# Substitutions in a helical minibinder against MobC

The surface this binder covers on the mobilisation protein MobC, from Bacteroidota, is a long helical face. Leucines, isoleucines and aromatic side chains run along it, with charged and polar groups scattered among them. The 63-residue minibinder lays two helices and their connecting loop against this face.

Target sequence: MEKTEENRNKWLHIRLTTTESELIRRKVQRTTCRKISDYARKIILSEPITVNYRNESLDLLMSTLIELRRELSAIGNNFNQAVKRLQTLSQISEYSSWLTEYEQDKKAVLKMIETIQLEISKAAKTWLQ

Starting binder: MKKIEKIVKKILEVIDELKTQTKRIKFSPRSGAAVKQLQKNFKELEELVDELLEELIKKRKKE

The predicted pose of the binder on its target:
């Protein structure tokens, strides 16, 4: 199959059971192949087949968003408590300790925000185009 | 589909603002107003994520 511009004018006939036909249709639906014959030819010739990642991408996005929602609730509560503690500090030594903890929490929050930004941007690029 | 696109766009805008605010926040007792604004934006992001999840669940049910 070195020549790419030959016409396809030969046939291959394969008898299938109803179950086998249904299974092949399901496999084709998971790929970007438009026709069953295109999928079958690529399988037989061991050519690469592009899998449709749209449904898997949606599942991954939803799983990521569920985890994100849990972490956002925890962060919101932690920041609320940190602000209240800041407003009640009466000595500079308490402020130094608070600042150390806040710096570490801030770094963790920033890293998580950047992770969220990456995941949302990938999902938008993938299936909102 | 346009509703989901609108929510994602808002999420990305709030995320950009949060990233900037978190990087710029100063660690002092005078940071109170900046920290309150950060809290408001975190709450807005949480609400937008919930809204996006609802729309994605609806889309999955449509089959």
């Amino acid at each position: 199959m070195e020549k790419t511009e030959e016409n396809r004018n030969k046939w291959l006939h394969i008898r299938l059971t109803t179950t086998e036909s249904e299974l092949i249709r399901r496999k084709v639906q998971r790929t970007t192949c438009r026709k069953i014959s295109d999928y079958a030819r690529k399988i037989i010739l061991s050519e690469p087949i592009t899998v449709n990642y749209r449904n898997e991408s949606l599942d991954l996005l939803m799983s990521t968003l569920i985890e994100l929602r849990r972490e956002l609730s925890a962060i919101g509560n932690n920041f609320n408590q940190a602000v209240k503690r800041l407003q009640t500090l009466s000595q500079i030594s308490e402020y130094s300790s608070w600042l150390t903890e806040y710096e570490q929490d801030k770094k963790a929050v920033l890293k998580m925000i950047e992770t969220i930004q990456l995941e949302i941007s990938k999902a938008a690029k993938t299936w909102l185009q | 589909m346009k509703k989901i696109e609108k929510i994602v766009k808002k999420i990305l805008e709030v995320i950009d603002e949060l990233k900037t605010q978190t990087k710029r926040i100063k660690f002092s007792p005078r940071s109170g107003a900046a920290v309150k604004q950060l809290q408001k934006n975190f709450k807005e992001l949480e609400e937008l994520v919930d809204e996006l999840l609802e729309e994605l669940i609806k889309k999955r049910k449509k089959e």

All structures and effects on binding here are computed predictions, and none has been measured. Each mutant is made from the current lead, the best design so far, and compared with it. Substitutions always refer to the binder.

## 1. p.Glu5Gln

Glu5, early in the binder's first helix, rests against target Leu128. The binder carrying p.Glu5Gln is predicted to match the current lead, the starting design, which stays in place. Glutamine keeps the contact, suggesting that it needs no negative charge.

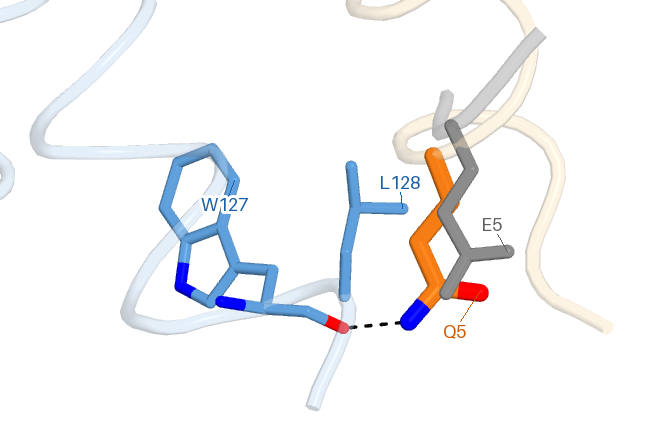
p.Glu5Gln near target Trp127 and Leu128, with the old side chain gray, the new one orange and target residues blue. Throughout, dashed lines are the polar contacts of just the one model drawn; the text counts only contacts that most of the models share.

## 2. p.Val49Glu

Val49, in the second helix, nestles against target Leu65 and Leu68. Versus the current lead, p.Val49Glu is predicted to be the weaker binder and is dropped. The mutant cannot be placed reliably on the target, so its contacts are unknown. The cost of burying a carboxylate among leucines is a plausible cause.

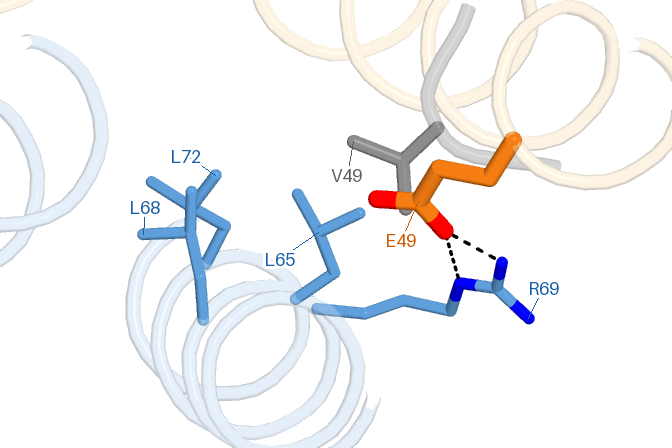
p.Val49Glu with target Leu65, Leu68, Arg69 and Leu72.

## 3. p.Ser28Phe

Ser28, in the loop, only grazes target Leu86 and Tyr95. For p.Ser28Phe, the modelled association is on par with the current lead, and the serine stays. The ring finds no lasting partner. The first helix gains contacts with target Ile113 but loses hydrogen bonds to Gln117 and Lys106, shifts that may cancel out.

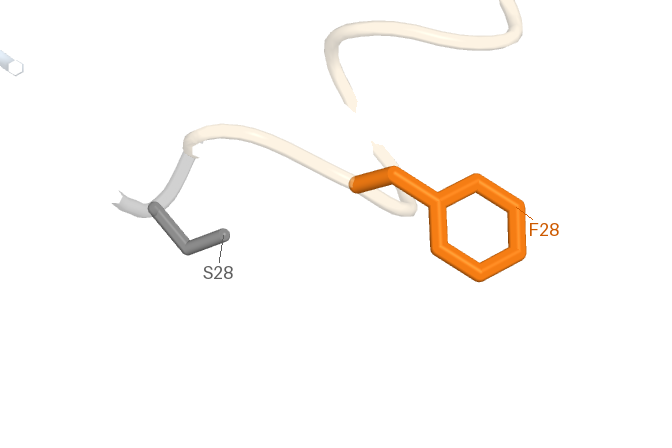
p.Ser28Phe, with the old binder laid onto the new pose and no target residue close enough to draw.

## 4. p.Glu5Tyr

An aromatic ring replaces the binder's Glu5, which leans on target Leu128. The computed effect of p.Glu5Tyr on binding is neutral, leaving the lead unchanged. Tyrosine touches the same leucine and nothing more, so its extra surface apparently goes unused.

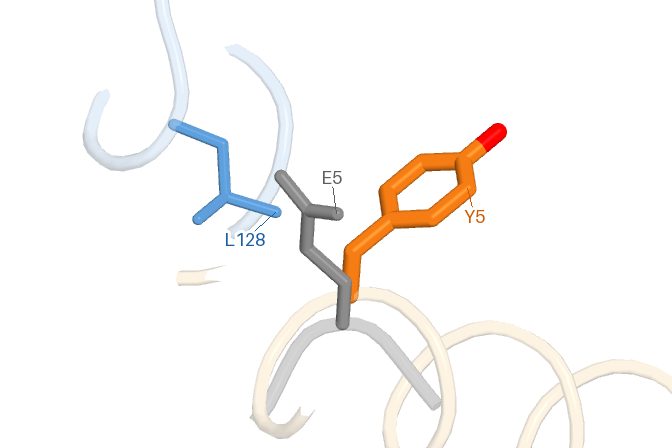
p.Glu5Tyr beside target Leu128.

## 5. p.Thr22Val

Thr22, late in the first helix, lies against target Lys106 and Leu110, and its backbone hydrogen-bonds to that lysine. The p.Thr22Val mutant's predicted engagement remains steady, and it is not adopted. Valine has nearly the same shape and preserves all these interactions, so the hydroxyl seems dispensable.

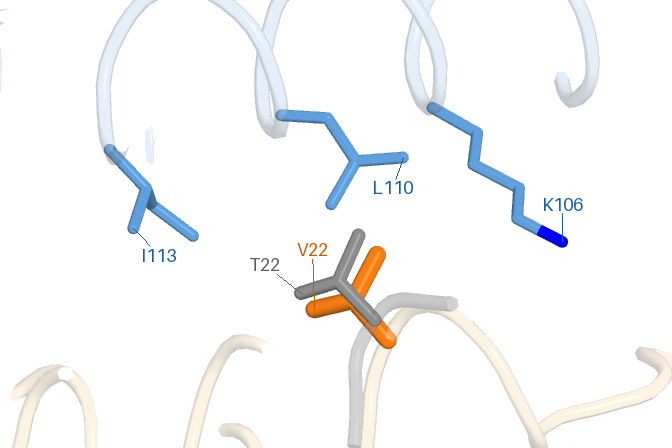
p.Thr22Val with target Lys106, Leu110 and Ile113.

## 6. p.Val8Met/p.Gln39Phe

Val8, in the first helix, touches target Leu128, while Gln39, in the second, hydrogen-bonds to target Asn80. In predicted binding, p.Val8Met/p.Gln39Phe is an improvement and becomes the current lead.

Met8 reaches target Ile120 and Ala124, and Phe39 spreads over target Phe79, Asn80 and Val83. The binder's Leu18 gains contact with target Ile113, while its Phe42 lets go of target Ile75 and Phe79. Broader nonpolar coverage probably outweighs the lost hydrogen bond, but neither substitution can be credited alone.

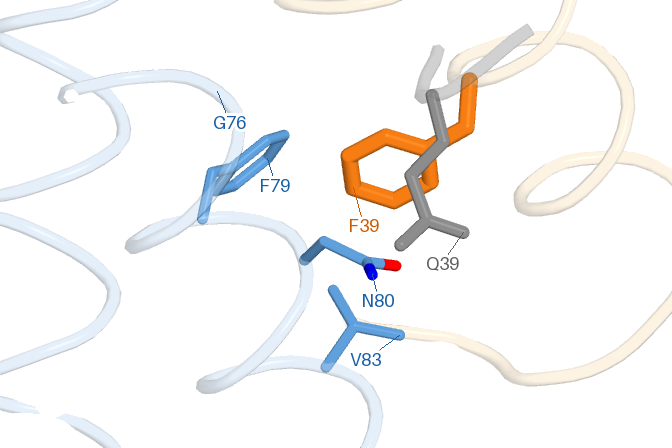
p.Gln39Phe with target Gly76, Phe79, Asn80 and Val83.

## 7. p.Val35His

Val35, early in the second helix, contacts target Val83. The binder carrying p.Val35His is predicted to outperform the current lead by a wide margin, and it takes over.

Histidine keeps the Val83 contact and also reaches target Tyr102, both packing against it and forming a hydrogen bond. A flat ring with polar nitrogens seems well suited to bridging an aliphatic side chain and a phenol. The binder's Lys19, Lys23 and Phe27 also pick up contacts, which may contribute.

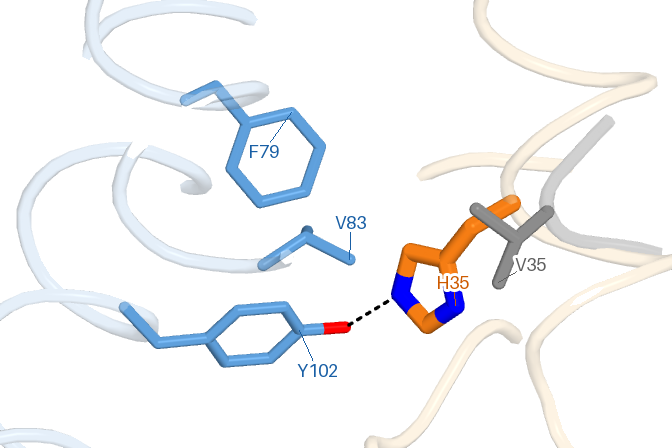
p.Val35His with target Phe79, Val83 and Tyr102.

## 8. p.Phe27Pro

Phe27, in the loop, sits against target Leu86, Gln87 and Tyr102. Versus the current lead, p.Phe27Pro is predicted to be an equally good binder and is not kept. Proline retains Tyr102 and exchanges the other partners for target Trp98 and Leu99, so one nonpolar fit apparently replaces another.

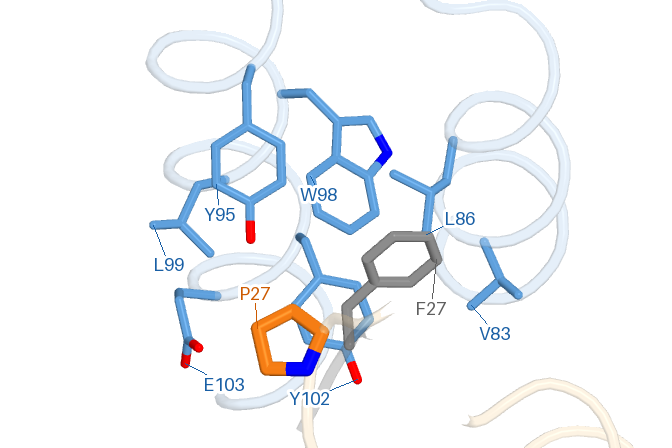
p.Phe27Pro among target Leu86, Trp98, Leu99 and Tyr102.

## 9. p.Glu5Ala/p.Lys19Tyr

In the first helix, Glu5 touches target Leu128, while Lys19 lies along target Ile113 and Glu114 and hydrogen-bonds to Gln117. For p.Glu5Ala/p.Lys19Tyr, the computed association is level with the current lead, which stands. Alanine still meets Leu128. Tyrosine adds target Leu110 and moves the hydrogen bond to Glu114, perhaps an even trade, though the two effects cannot be separated.

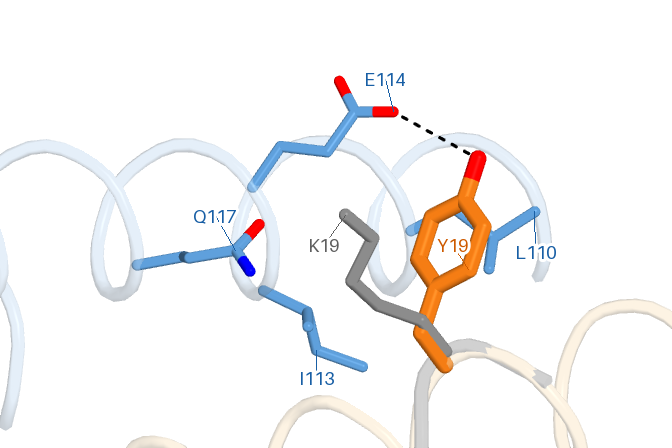
p.Lys19Tyr with target Leu110, Ile113, Glu114 and Gln117.

## 10. p.Thr22Tyr

The binder's Thr22 fits against target Lys106 and Leu110. The predicted effect of p.Thr22Tyr on binding is unfavorable, so threonine stays. Tyrosine keeps Lys106 and reaches target Phe79 and Val109 in place of Leu110, but the backbone hydrogen bond from binder Ile25 to target Lys106 disappears. Since valine is tolerated here, the ring's bulk probably displaces the neighboring loop.

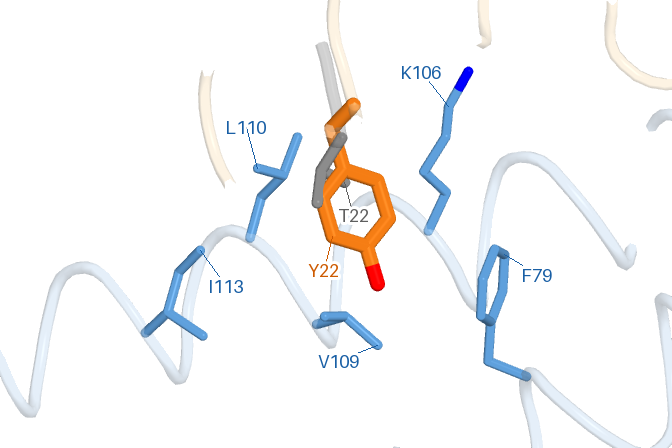
p.Thr22Tyr with target Phe79, Lys106, Val109 and Leu110.

## 11. p.Glu46Val

Glu46, midway along the second helix, touches target Leu72. The p.Glu46Val mutant's modelled engagement fades sharply, and it is discarded. Valine still meets Leu72, so local packing does not explain the drop. Farther away, binder Lys19, Lys23 and Ile25 lose interactions. The carboxylate may help position the binder through the nearby target Arg69.

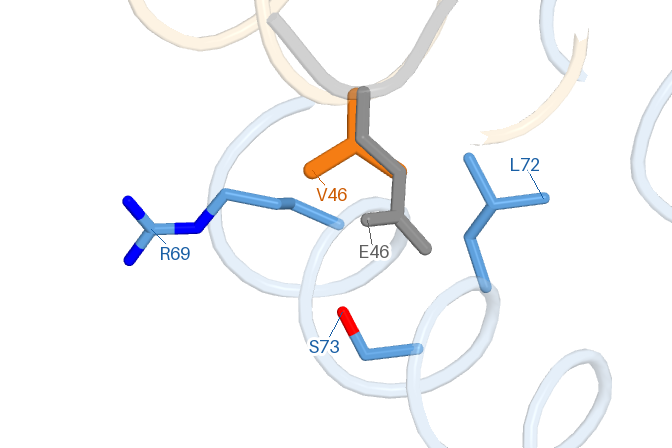
p.Glu46Val with target Arg69, Leu72 and Ser73.

## 12. p.Leu53Thr

Leu53, in the second helix, presses on target Leu65 and Ile66. In predicted binding, p.Leu53Thr is neither a gain nor a loss, and leucine is retained. The shorter threonine only brushes both partners, suggesting that close packing here is not essential.

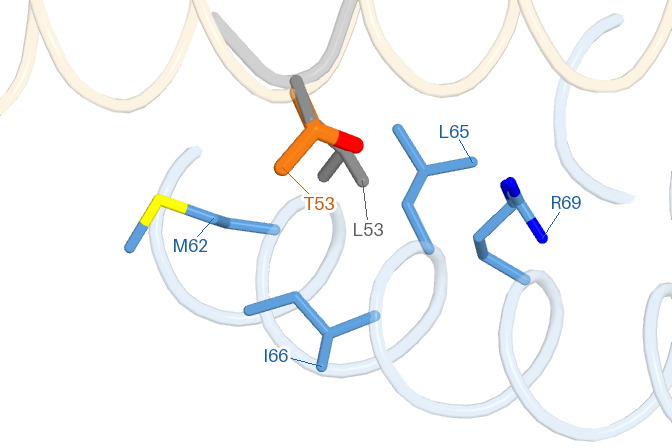
p.Leu53Thr with target Met62, Leu65, Ile66 and Arg69.

## 13. p.Ile25Gln/p.Phe39Ile

The backbone of loop residue Ile25 hydrogen-bonds to target Lys106, and binder Phe39 covers target Phe79, Asn80 and Val83. The binder carrying p.Ile25Gln/p.Phe39Ile is predicted to fall far short of the current lead and is set aside.

Gln25 keeps the backbone bond, but Ile39 reaches only Phe79, and binder Phe27 loses target Gln87 and Tyr102. Reduced coverage at 39, an unsettled loop, or both could be responsible.

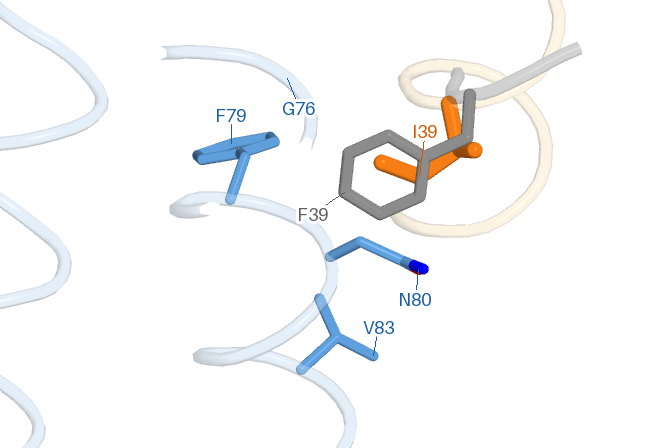
p.Phe39Ile with target Gly76, Phe79, Asn80 and Val83.

## 14. p.Glu63Asn

Glu63, the binder's last residue, hardly reaches target Asn55. Versus the current lead, p.Glu63Asn is expected to bind equally well and is not carried forward. Asparagine stays just as peripheral, which probably explains the indifference.

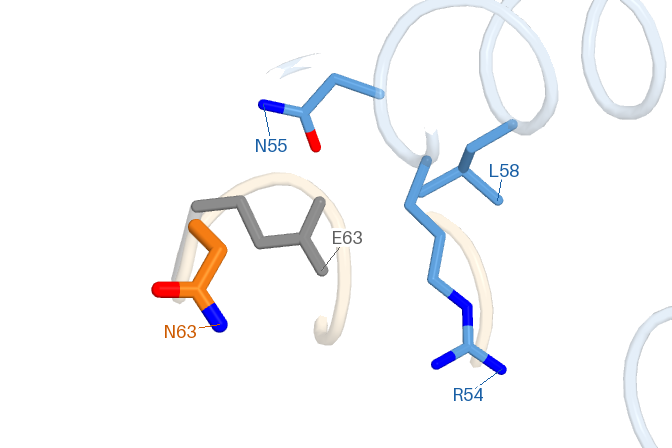
p.Glu63Asn near target Arg54, Asn55 and Leu58.

## 15. p.Val49Gln

In the current lead, the binder's Val49 rests on target Arg69. For p.Val49Gln, the predicted association is comparable, and the lead is unchanged. Glutamine keeps that contact, although binder Leu53 loses target Leu65. Its tolerance suggests that charge is the trouble with the similarly sized glutamate, though that mutant comes from an earlier lead.

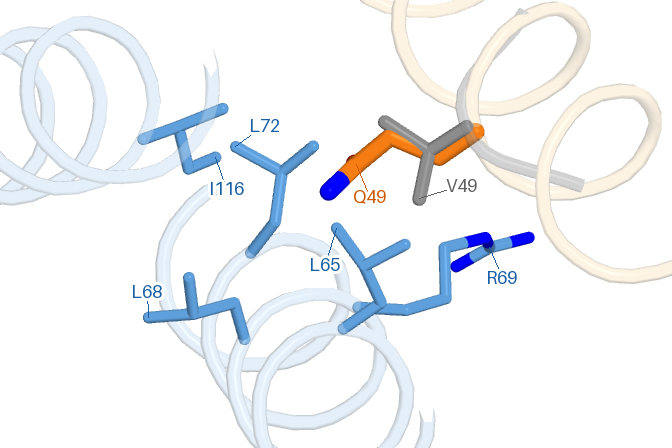
p.Val49Gln with target Leu65, Leu68, Arg69, Leu72 and Ile116.

## 16. p.Glu46Lys

This substitution reverses the charge of the binder's Glu46, which lies against target Leu72. The computed effect of p.Glu46Lys on binding is strongly unfavorable, and glutamate stays. Lysine keeps the Leu72 contact, yet binder Lys19, Lys23 and Ile25 lose the same interactions as with valine. Both mutants remove the carboxylate, making its loss the likeliest shared cause.

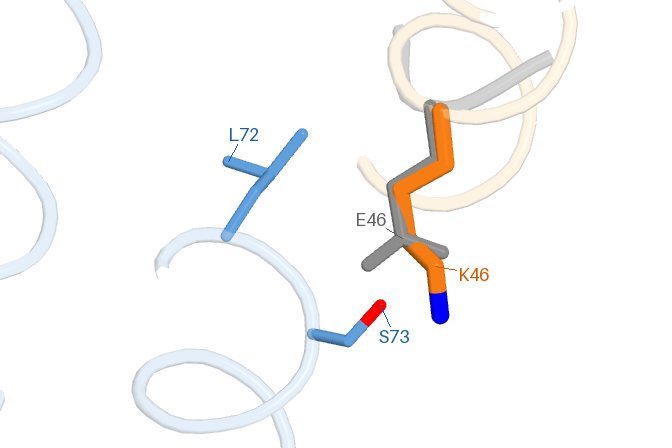
p.Glu46Lys with target Leu72 and Ser73.

## 17. p.Val49Leu

The binder's Val49, which contacts target Arg69, is lengthened by one carbon. The p.Val49Leu mutant's predicted engagement intensifies, making it the current lead. Leucine keeps Arg69 and extends to target Ile116. It probably fills nonpolar space that valine cannot reach, without the cost of burying the polar tip of glutamine or glutamate.

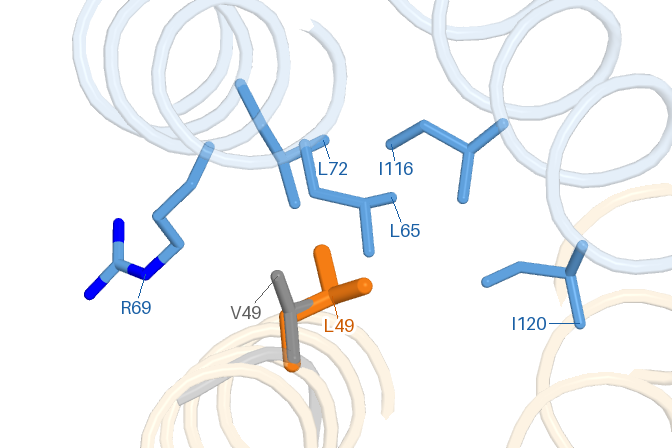
p.Val49Leu with target Leu65, Arg69, Leu72, Ile116 and Ile120.

## 18. p.Glu5Asp/p.Phe27Asn

Binder Glu5 touches target Leu128. Loop residue Phe27 contacts target Leu86, Gln87 and Tyr102, with a backbone hydrogen bond to the tyrosine. In predicted binding, p.Glu5Asp/p.Phe27Asn is a step backward and is dropped.

Asp5 scarcely meets Leu128, Asn27 holds no stable contact, and binder Ile25 loses its hydrogen bond to target Lys106. Given the tolerance of position 5, lost nonpolar packing at 27 is the likelier cause, but no single mutant confirms this.

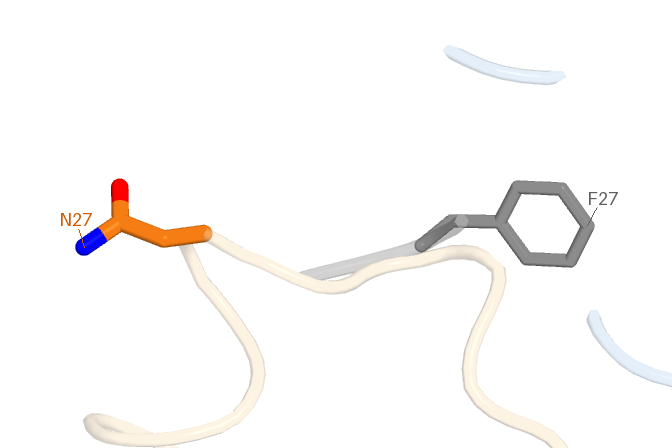
p.Glu5Asp/p.Phe27Asn at position 27, with the old binder laid onto the new pose and no target residue close enough to draw.

## The best design and what MobC asks of a binder

The best design carries p.Val8Met/p.Val35His/p.Gln39Phe/p.Val49Leu. It has a confidently modelled interface and is predicted to bind far better than the starting design.

Final binder: MKKIEKIMKKILEVIDELKTQTKRIKFSPRSGAAHKQLFKNFKELEELLDELLEELIKKRKKE

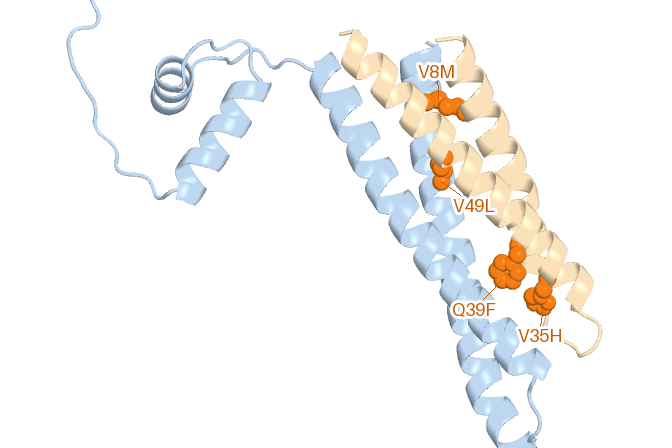
The whole final complex, with the target pale blue, the binder pale orange and side chains that differ from the start as orange spheres.

The predictions favor nonpolar coverage along both helices, with a few well-placed polar groups. The largest single gain comes from histidine at binder position 35, which bridges target Val83 and Tyr102 and hydrogen-bonds to the latter. Leucine is preferred at 49, where it reaches target Ile116. Methionine at 8, against target Ile120 and Ala124, and phenylalanine at 39, over target Phe79 and Val83, are favored as a pair.

Glutamate is worth keeping at binder position 46, where it forms a salt bridge with target Arg69 in the final model, as does binder Asp50. Position 22 suits a compact threonine or valine, and 27 accepts phenylalanine or proline against target Tyr102. The binder's Ile11, Leu12, Ile15, Leu38, Phe42, Leu45 and Leu56 supply further packing, though their preferences are untested. Positions 5, 28, 53 and 63 tolerate the single substitutions tried.

The predictions argue against valine or lysine at 46, a negative charge at 49 and a bulky ring at 22. Less certainly, because each comes with a second substitution, they also discourage a smaller side chain at 39 and a polar one at 27.